# Mutating an antibody Fv against a halobacterial helix-turn-helix protein

The target is a helix-turn-helix domain-containing protein from Halobacteria, possibly a single domain of it.

Target sequence: MSHDARAPDPSTADASAESTEWDRLRLITQPTRAALLSDILGHPKESPSVREFDYRNPDVKRSTIEYHLQELVEAGVVEKITLPAGERKRDLPSTFYGLTDEGYDLLERHGLLEEQPVWKAVDERLEKPPEIRAAEELDRHADGA

Starting Fv: VH: QVQLQQSGPGLVKPSGTLSLTCAVSGASSDLFYTLSWVRQSPGRGLEWIGGILFFIKKYYSPSLKSRVTMSVDQPKNQFSLHLTSVTAADTAVYYCARLGSKSSYWGQGTLVTVSS VL: DIQLTQSPSSLSVSVGDRVTITCRASQAIKNYLAWYQQKPGKAPKLLLYAADKLQSGVPSRFSGSGSGTDFTLTISSLQPEDFATYYCQHLGAQIFFGGGTKVEIK

Backbone model:
């Protein structure tokens, strides 16, 4: 005996889109991933290198940072920016991570982008050794977006 | 509704360690906020001690940084303050608070007296 | 570090008076300023956020203005329950409070 309580299914696309949005919200609210997103929002070029993420998160292993950045890239929230071989400099980073247009939209829809001034204030107060300042000053070549 | 409940001793000997815990309960939709400690003593206004973002990023007031640690127990929704090497100047009412850009939830306050 | 300078440090006023309290930031903070009310023995209570937006349940006699470095809290007609100390606050990774303004009965 089946107990079909059921109403006609509302649009399956609506339920699927809501479920996907919940999955993306859960993705970006995981503590480590939220911290990395805040580092992006506070960064002067909004595109830290792994070296810069590592400096900003001393209690998190570098491999853990890289894992979570990859999860954010695979979800379409973050993009990896790699310098061309001719633009790379010895002892400086050649890869950086920034939000995609979809990532900015996701954060805006959930009121998270309005917190960006907090993260800018964090960055302004961070003591940056010379190697971190050098990584920050590199041209990311992301201006074609 | 978010509620914060403080616990910990109100009397600490000089050179000792002040330790307080804050338990957070209730539902909230806020995604970004700091879990902070703030104190208030006679002759001084409100003084921020430090805060924790995302349960992992810790920030401390520069004037207290060498003596302050904070910890979080995320499963229990609790966070704690430890202030070492206390003197009479550390006598104050201590508050825990959950502070966002549009929201503010405070514990009941704990008077901590540093006295021999 | 951002310094928030409130003035005056205290006011003696009567019920019905218009009260104006100022807060000056040592550097520009856009509209990222909040106002708090604190009564003796109680935790601070949020009145306004984003310089001029009233928190739910706050009476309309309270208003805020300003941006950048100079901010004002106004109580248009002081009521008996408004005698309290008022603090401005900037929310960043570090939290900065003004020194407070005590509003007391004349």

The site is mostly helical and spans L25 to D39, R56 and N57, and H110 to R125. Binder residues carry H: or L: for the heavy or light chain, while target residues have no prefix. Numbering is sequential along each chain, not by an antibody scheme.

All structures and binding outcomes here are computed predictions, not measurements. Each mutant is built on and compared with the reference, the best design so far.

## 1. H:Y59->T

H:Y59 in CDR-H2 rests against V122. Its replacement is predicted to be very harmful. No reliable complex is modelled, so any explanation is tentative, but threonine may be too short to cover V122.

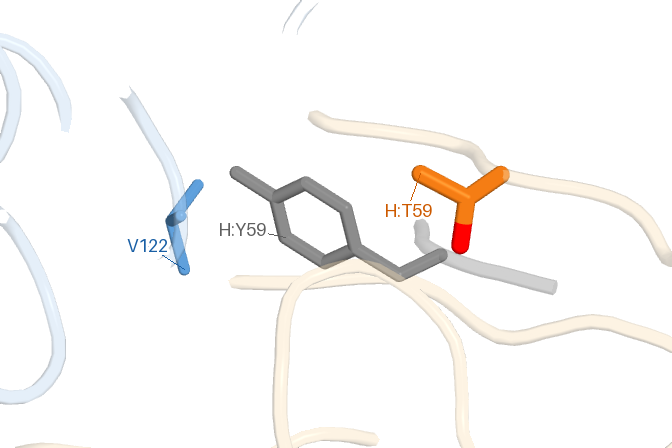
H:Y59->T near V122, with the old side chain gray, the new one orange and target residues blue. In every panel, a dashed line is a polar contact in that particular model; some don't hold up in repeat predictions, and the text doesn't count them.

## 2. H:F32->W/L:G92->A

H:F32 in CDR-H1 contacts L112, E115 and W119, while L:G92 in CDR-L3 grazes V118. The pair is predicted to be helpful and becomes the reference. Tryptophan hydrogen-bonds to the I28 backbone and lies against A34, L37, S38, L41, L112 and W119. Alanine brushes V118 and R125. Broader nonpolar coverage may contribute, but this mutant cannot apportion the gain.

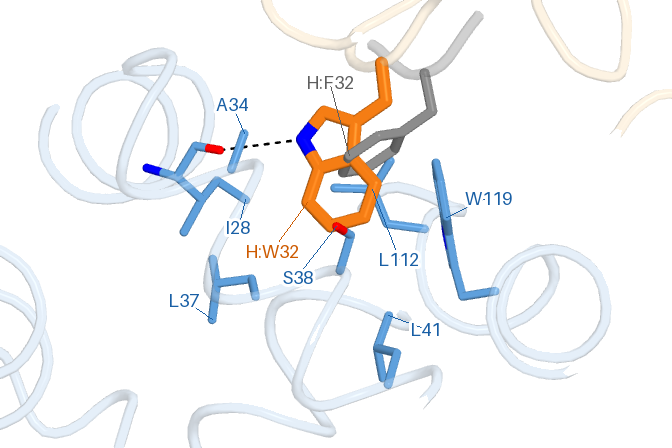
H:F32->W among I28, A34, L37, S38, L41, L112 and W119.

## 3. H:K57->H/H:S101->D

H:K57 in CDR-H2 touches A35, forms a salt bridge with D39, and hydrogen-bonds to N57 and the R56 backbone. H:S101 in CDR-H3 hydrogen-bonds to E115. Together the mutations are predicted to be severely harmful, and no dependable pose emerges. Histidine lacks lysine's reach and steady charge, and aspartate may repel E115. Either could be responsible.

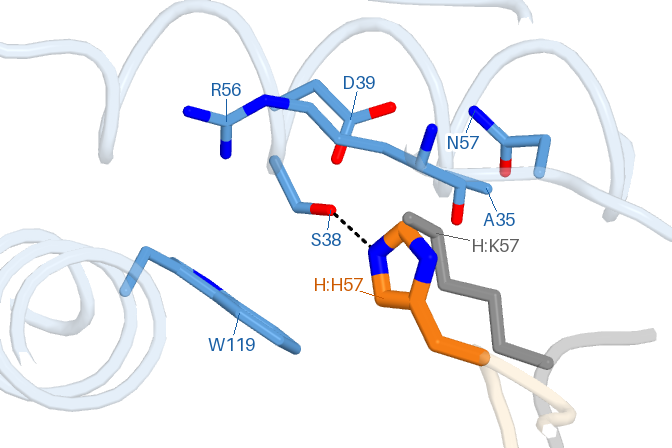
H:K57->H near A35, D39, R56 and N57.

## 4. H:L53->Y

H:L53 in CDR-H2 leans on W119. Tyrosine here is predicted to be helpful and is carried forward. W119 remains the only partner, so the contacts alone do not explain the gain. An aromatic ring may fit the indole better than leucine does.

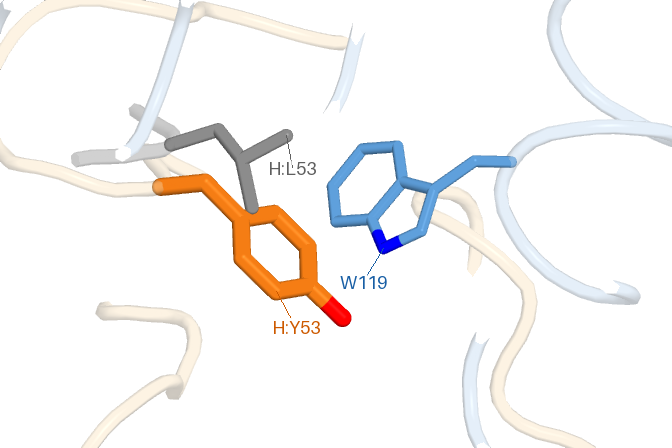
H:L53->Y beside W119.

## 5. H:F54->N

H:F54 in CDR-H2 covers P31, A34, A35, S38 and W119. The change is predicted to be strongly harmful. Asparagine only skims P31, A34, A35 and W119, and H:K57 loses its bond to the R56 backbone. A small polar amide probably leaves this largely nonpolar patch poorly filled.

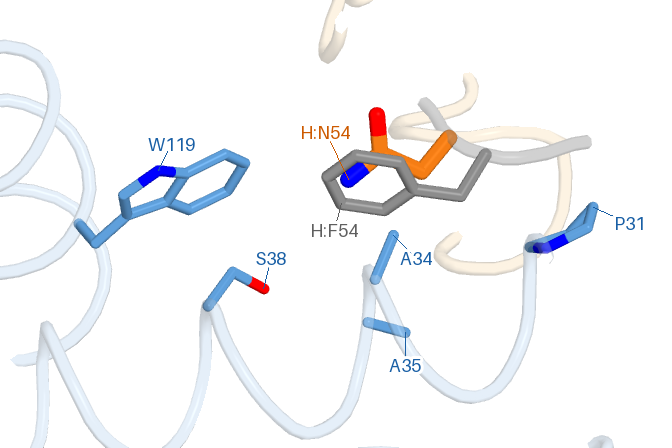
H:F54->N facing P31, A34, A35, S38 and W119.

## 6. L:A92->G

In the current reference, the backbone of L:A92 hydrogen-bonds to R125. Returning to glycine is predicted to be harmful. That bond disappears, glycine just grazes V122, and H:L31 leaves T29. Alanine thus contributes in its own right, perhaps by restricting the loop to a shape that presents its backbone to the target.

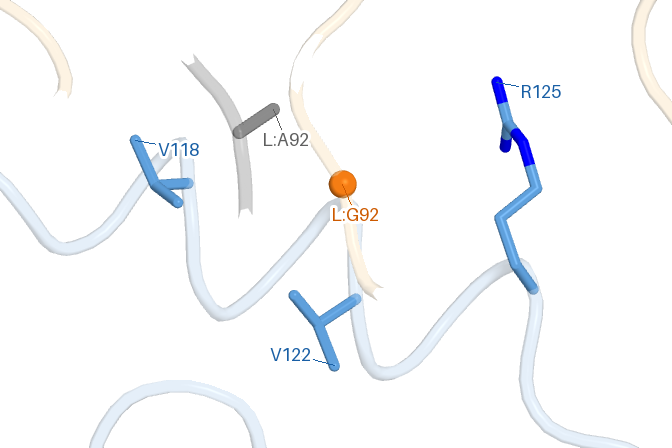
L:A92->G near V118, V122 and R125.

## 7. H:F54->R/H:F55->I/H:K57->N

In CDR-H2, H:F54 fills the patch around A34 and A35, H:F55 touches P31, and H:K57 binds D39, R56 and N57. The combination is predicted to be harmful. Arginine takes over the D39 salt bridge, hydrogen-bonds to S38 and the A35 backbone, and touches W119. The other new residues make no lasting contact. The pose shifts, moving H:L31 from L25, H110 and L112 toward P31 and A34. The new polar bonds apparently cannot offset the combined losses.

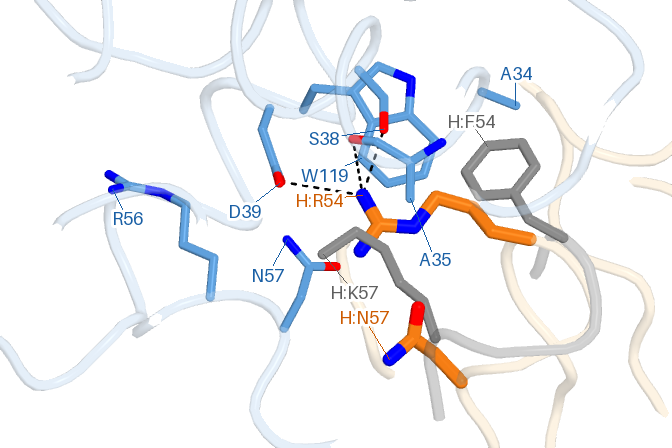
H:F54->R/H:K57->N near A35, S38, D39, R56, N57 and W119.

## 8. H:F54->L

H:F54 again starts against P31, A34, A35, S38 and W119. Leucine is predicted to be harmful. It retains only A34 and W119, while H:W32 loses S38 and H:K57 loses the R56 backbone. The light chain gains contacts with R125, evidently too little to compensate. Hydrophobicity alone seems insufficient here, and a flat ring probably matters.

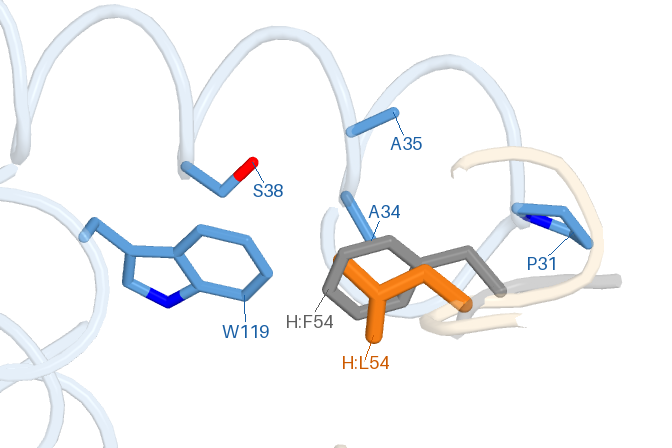
H:F54->L facing P31, A34, A35, S38 and W119.

## 9. H:S29->N/H:L31->I/H:K57->R

In CDR-H1, H:S29 has no stable partner and H:L31 touches L25, T29, H110 and L112. H:K57 holds D39, R56 and N57. This mutant is predicted to be helpful and replaces the reference.

Asparagine bonds to the H110 backbone and touches L112, while isoleucine keeps only T29. Arginine preserves the D39 salt bridge and the N57 bond, and exchanges R56 for S38. Nearby, H:Y33 gains L112 and E115. Arginine's several hydrogen-bond donors may suit this polar edge, but no single mutation can be credited.

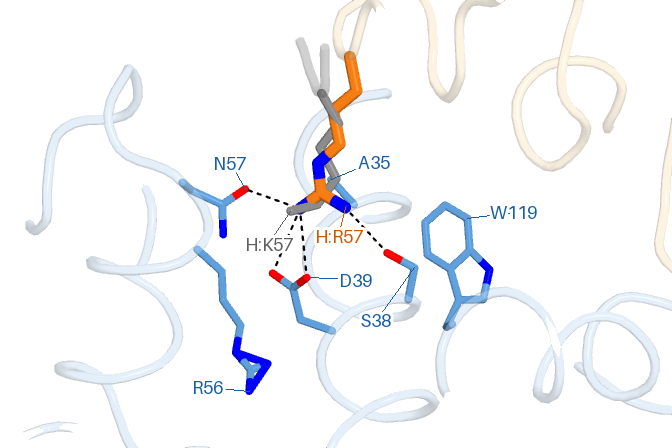
H:K57->R near A35, S38, D39, R56 and N57.

## 10. H:F54->N

In the updated reference, H:F54 still spans P31, A34, A35, S38 and W119. Asparagine is once more predicted to be very harmful. It holds only A35, and CDR-H1 rearranges, losing its bonds to the H110 and I28 backbones. The ring likely helps seat the neighboring loop as well as filling its own patch.

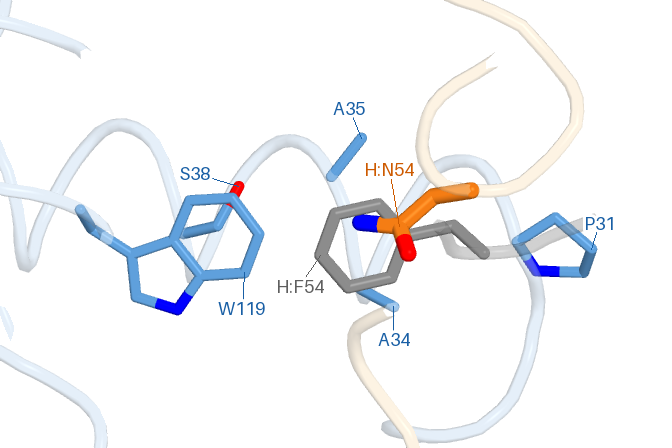
H:F54->N in the updated reference, with P31, A34, A35, S38 and W119.

## 11. H:D30->L/H:T34->Q/L:L91->Y

H:D30 and H:T34 in CDR-H1 make no persistent target contact, and L:L91 in CDR-L3 sits against V118. The set is predicted to be helpful, and all three mutations enter the reference. The new heavy-chain residues remain off the target, and tyrosine only brushes V118 and A121. Elsewhere, H:I31 gains A34, H:Y53 gains V118, H:W32 trades its I28 hydrogen bond for packing, and H:N29 lets go of H110 and L112. The mutated residues' own contacts do not explain the benefit, which may come from loop repositioning.

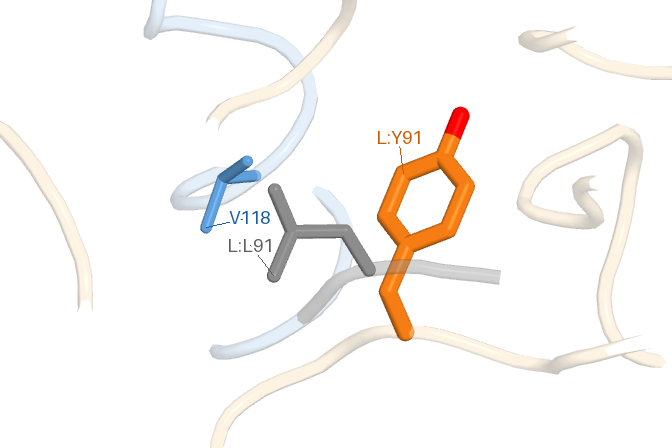
L:L91->Y beside V118.

## 12. H:W32->V/H:Y53->F

H:W32 now contacts I28, T29, A34 and L112 and bonds to the H110 backbone. H:Y53 lies on V118 and W119. The exchange is predicted to be harmless, with no clear gain, so the reference stays. Phenylalanine keeps both partners, suggesting that the hydroxyl is dispensable. Valine touches just L112 and E115, while H:I31 gains P31 and H:S101 gains P117, possibly compensating.

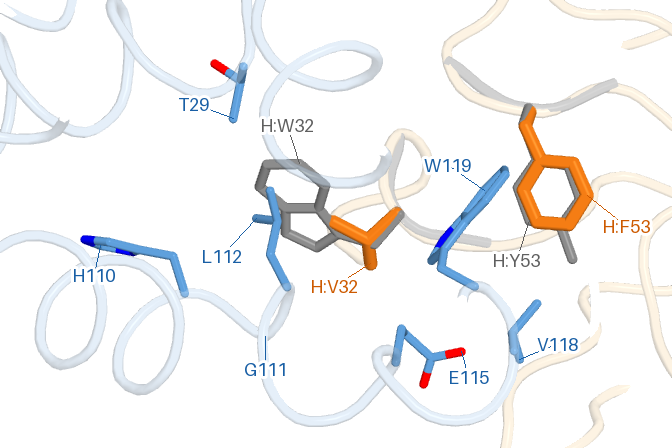
H:W32->V/H:Y53->F near T29, H110, L112, E115, V118 and W119.

## 13. L:Q27->E/L:Y91->E

L:Q27 in CDR-L1 hydrogen-bonds to R125, and L:Y91 lightly touches V118 and A121. Two glutamates are predicted to be neutral and are not kept. L:E27 forms a salt bridge with R125, and L:E91 grazes A121. H:R57 and H:Y59 gain W119, but H:Y53 loses V118 and L:Y32 loses K120. The salt bridge may add little over the hydrogen bond, or the losses may cancel it.

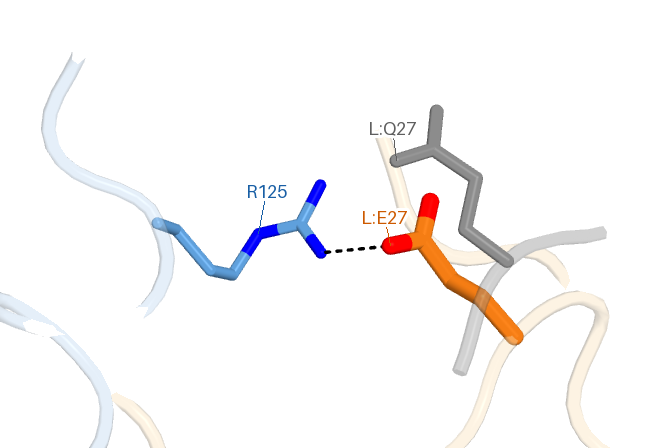
L:Q27->E beside R125.

## 14. H:F55->S/H:Y59->V/H:K102->L

H:F55 skims P31, H:Y59 skims W119 and V122, and H:K102 in CDR-H3 forms a salt bridge with E114. Changing all three is predicted to be harmful. Serine and valine fall out of contact, and leucine meets E114 without a complementary charge. The lost salt bridge is a plausible cause, as is the removal of either ring.

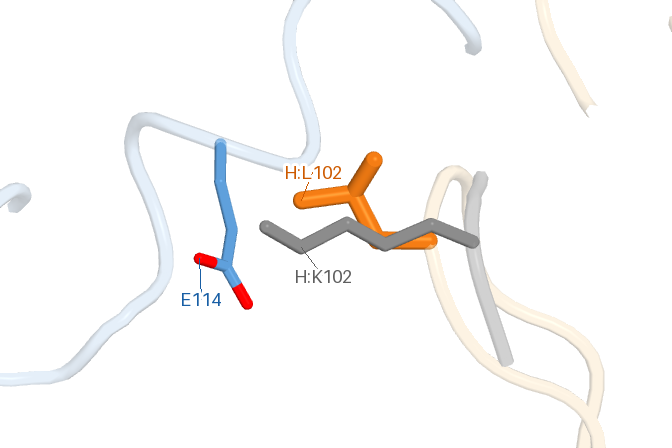
H:K102->L beside E114.

## 15. H:Y59->F/H:G100->L

H:Y59 lightly contacts W119 and V122, and H:G100 in CDR-H3 grazes E115. For this pair, the prediction is a very harmful effect. Phenylalanine makes no stable contact, and leucine presses against E115. H:Y33 loses E115, H:W32 loses I28 and H:F54 loses P31. A bulky nonpolar group beside the carboxylate may displace the loops, although the missing tyrosine hydroxyl could also matter.

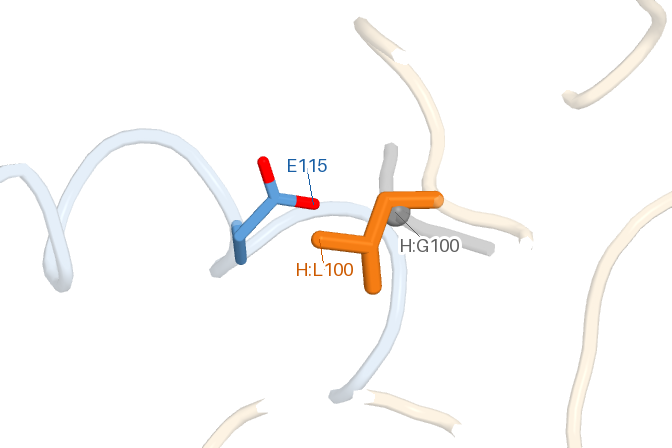
H:G100->L beside E115.

## 16. H:W32->F/H:F54->H

H:W32 contacts I28, T29, A34, H110 and L112, and H:F54 covers the patch from P31 to W119. These mutations are predicted to be harmless but no improvement, leaving the reference unchanged. Phenylalanine keeps A34 and L112. Histidine retains A34, A35 and W119 and hydrogen-bonds to S38, while H:I31 picks up P31. Histidine's flat ring may preserve a fit that asparagine and leucine cannot.

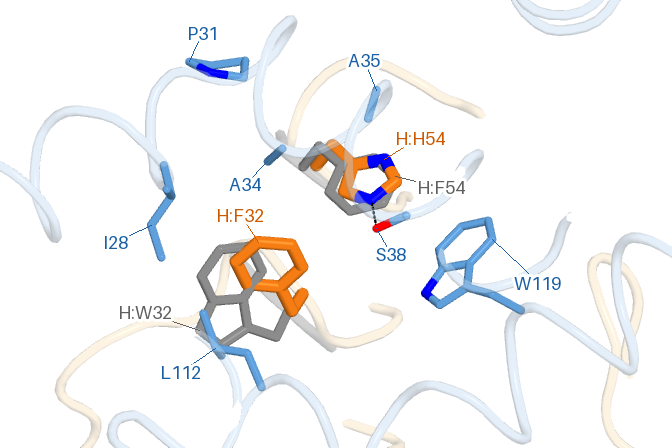
H:W32->F/H:F54->H near I28, P31, A34, A35, S38, L112 and W119.

## The final design

Mutant 11 is the best overall, with a confidently modelled interface and far better predicted binding than the starting Fv. It carries H:S29->N/H:D30->L/H:L31->I/H:F32->W/H:T34->Q/H:L53->Y/H:K57->R/L:L91->Y/L:G92->A.

Final Fv: VH: QVQLQQSGPGLVKPSGTLSLTCAVSGASNLIWYQLSWVRQSPGRGLEWIGGIYFFIRKYYSPSLKSRVTMSVDQPKNQFSLHLTSVTAADTAVYYCARLGSKSSYWGQGTLVTVSS VL: DIQLTQSPSSLSVSVGDRVTITCRASQAIKNYLAWYQQKPGKAPKLLLYAADKLQSGVPSRFSGSGSGTDFTLTISSLQPEDFATYYCQHYAAQIFFGGGTKVEIK

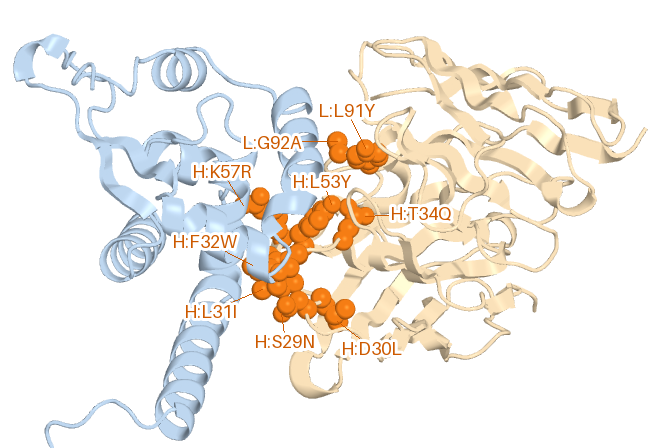
The final complex, with the target pale blue, the binder pale orange and side chains that differ from the start as orange spheres.

## What the predictions favor

The predictions favor aromatic rings over the nonpolar center formed by P31, A34, A35, V118 and W119. H:54 suits phenylalanine, with histidine tolerated in one combination, and H:53 suits tyrosine or probably phenylalanine. Tyrosine is the safest choice at H:59, near V122, since every mutant replacing it fares worse. Tryptophan at H:32 makes broad contacts, yet smaller nonpolar residues are tolerated in the pairs tested.

Around this center, the favored designs answer the target's acids with arginine or lysine at H:57 for D39, serine at H:101 for E115, and lysine at H:102 for E114. This evidence comes from combined mutations. The light chain covers K120 to R125, where alanine is preferred to glycine at L:92 and an added salt bridge to R125 brings no evident gain.

The clearest changes to avoid are asparagine or leucine at H:54 and threonine at H:59. Removing the positive charges, or placing bulk or negative charge beside E115, also appears risky.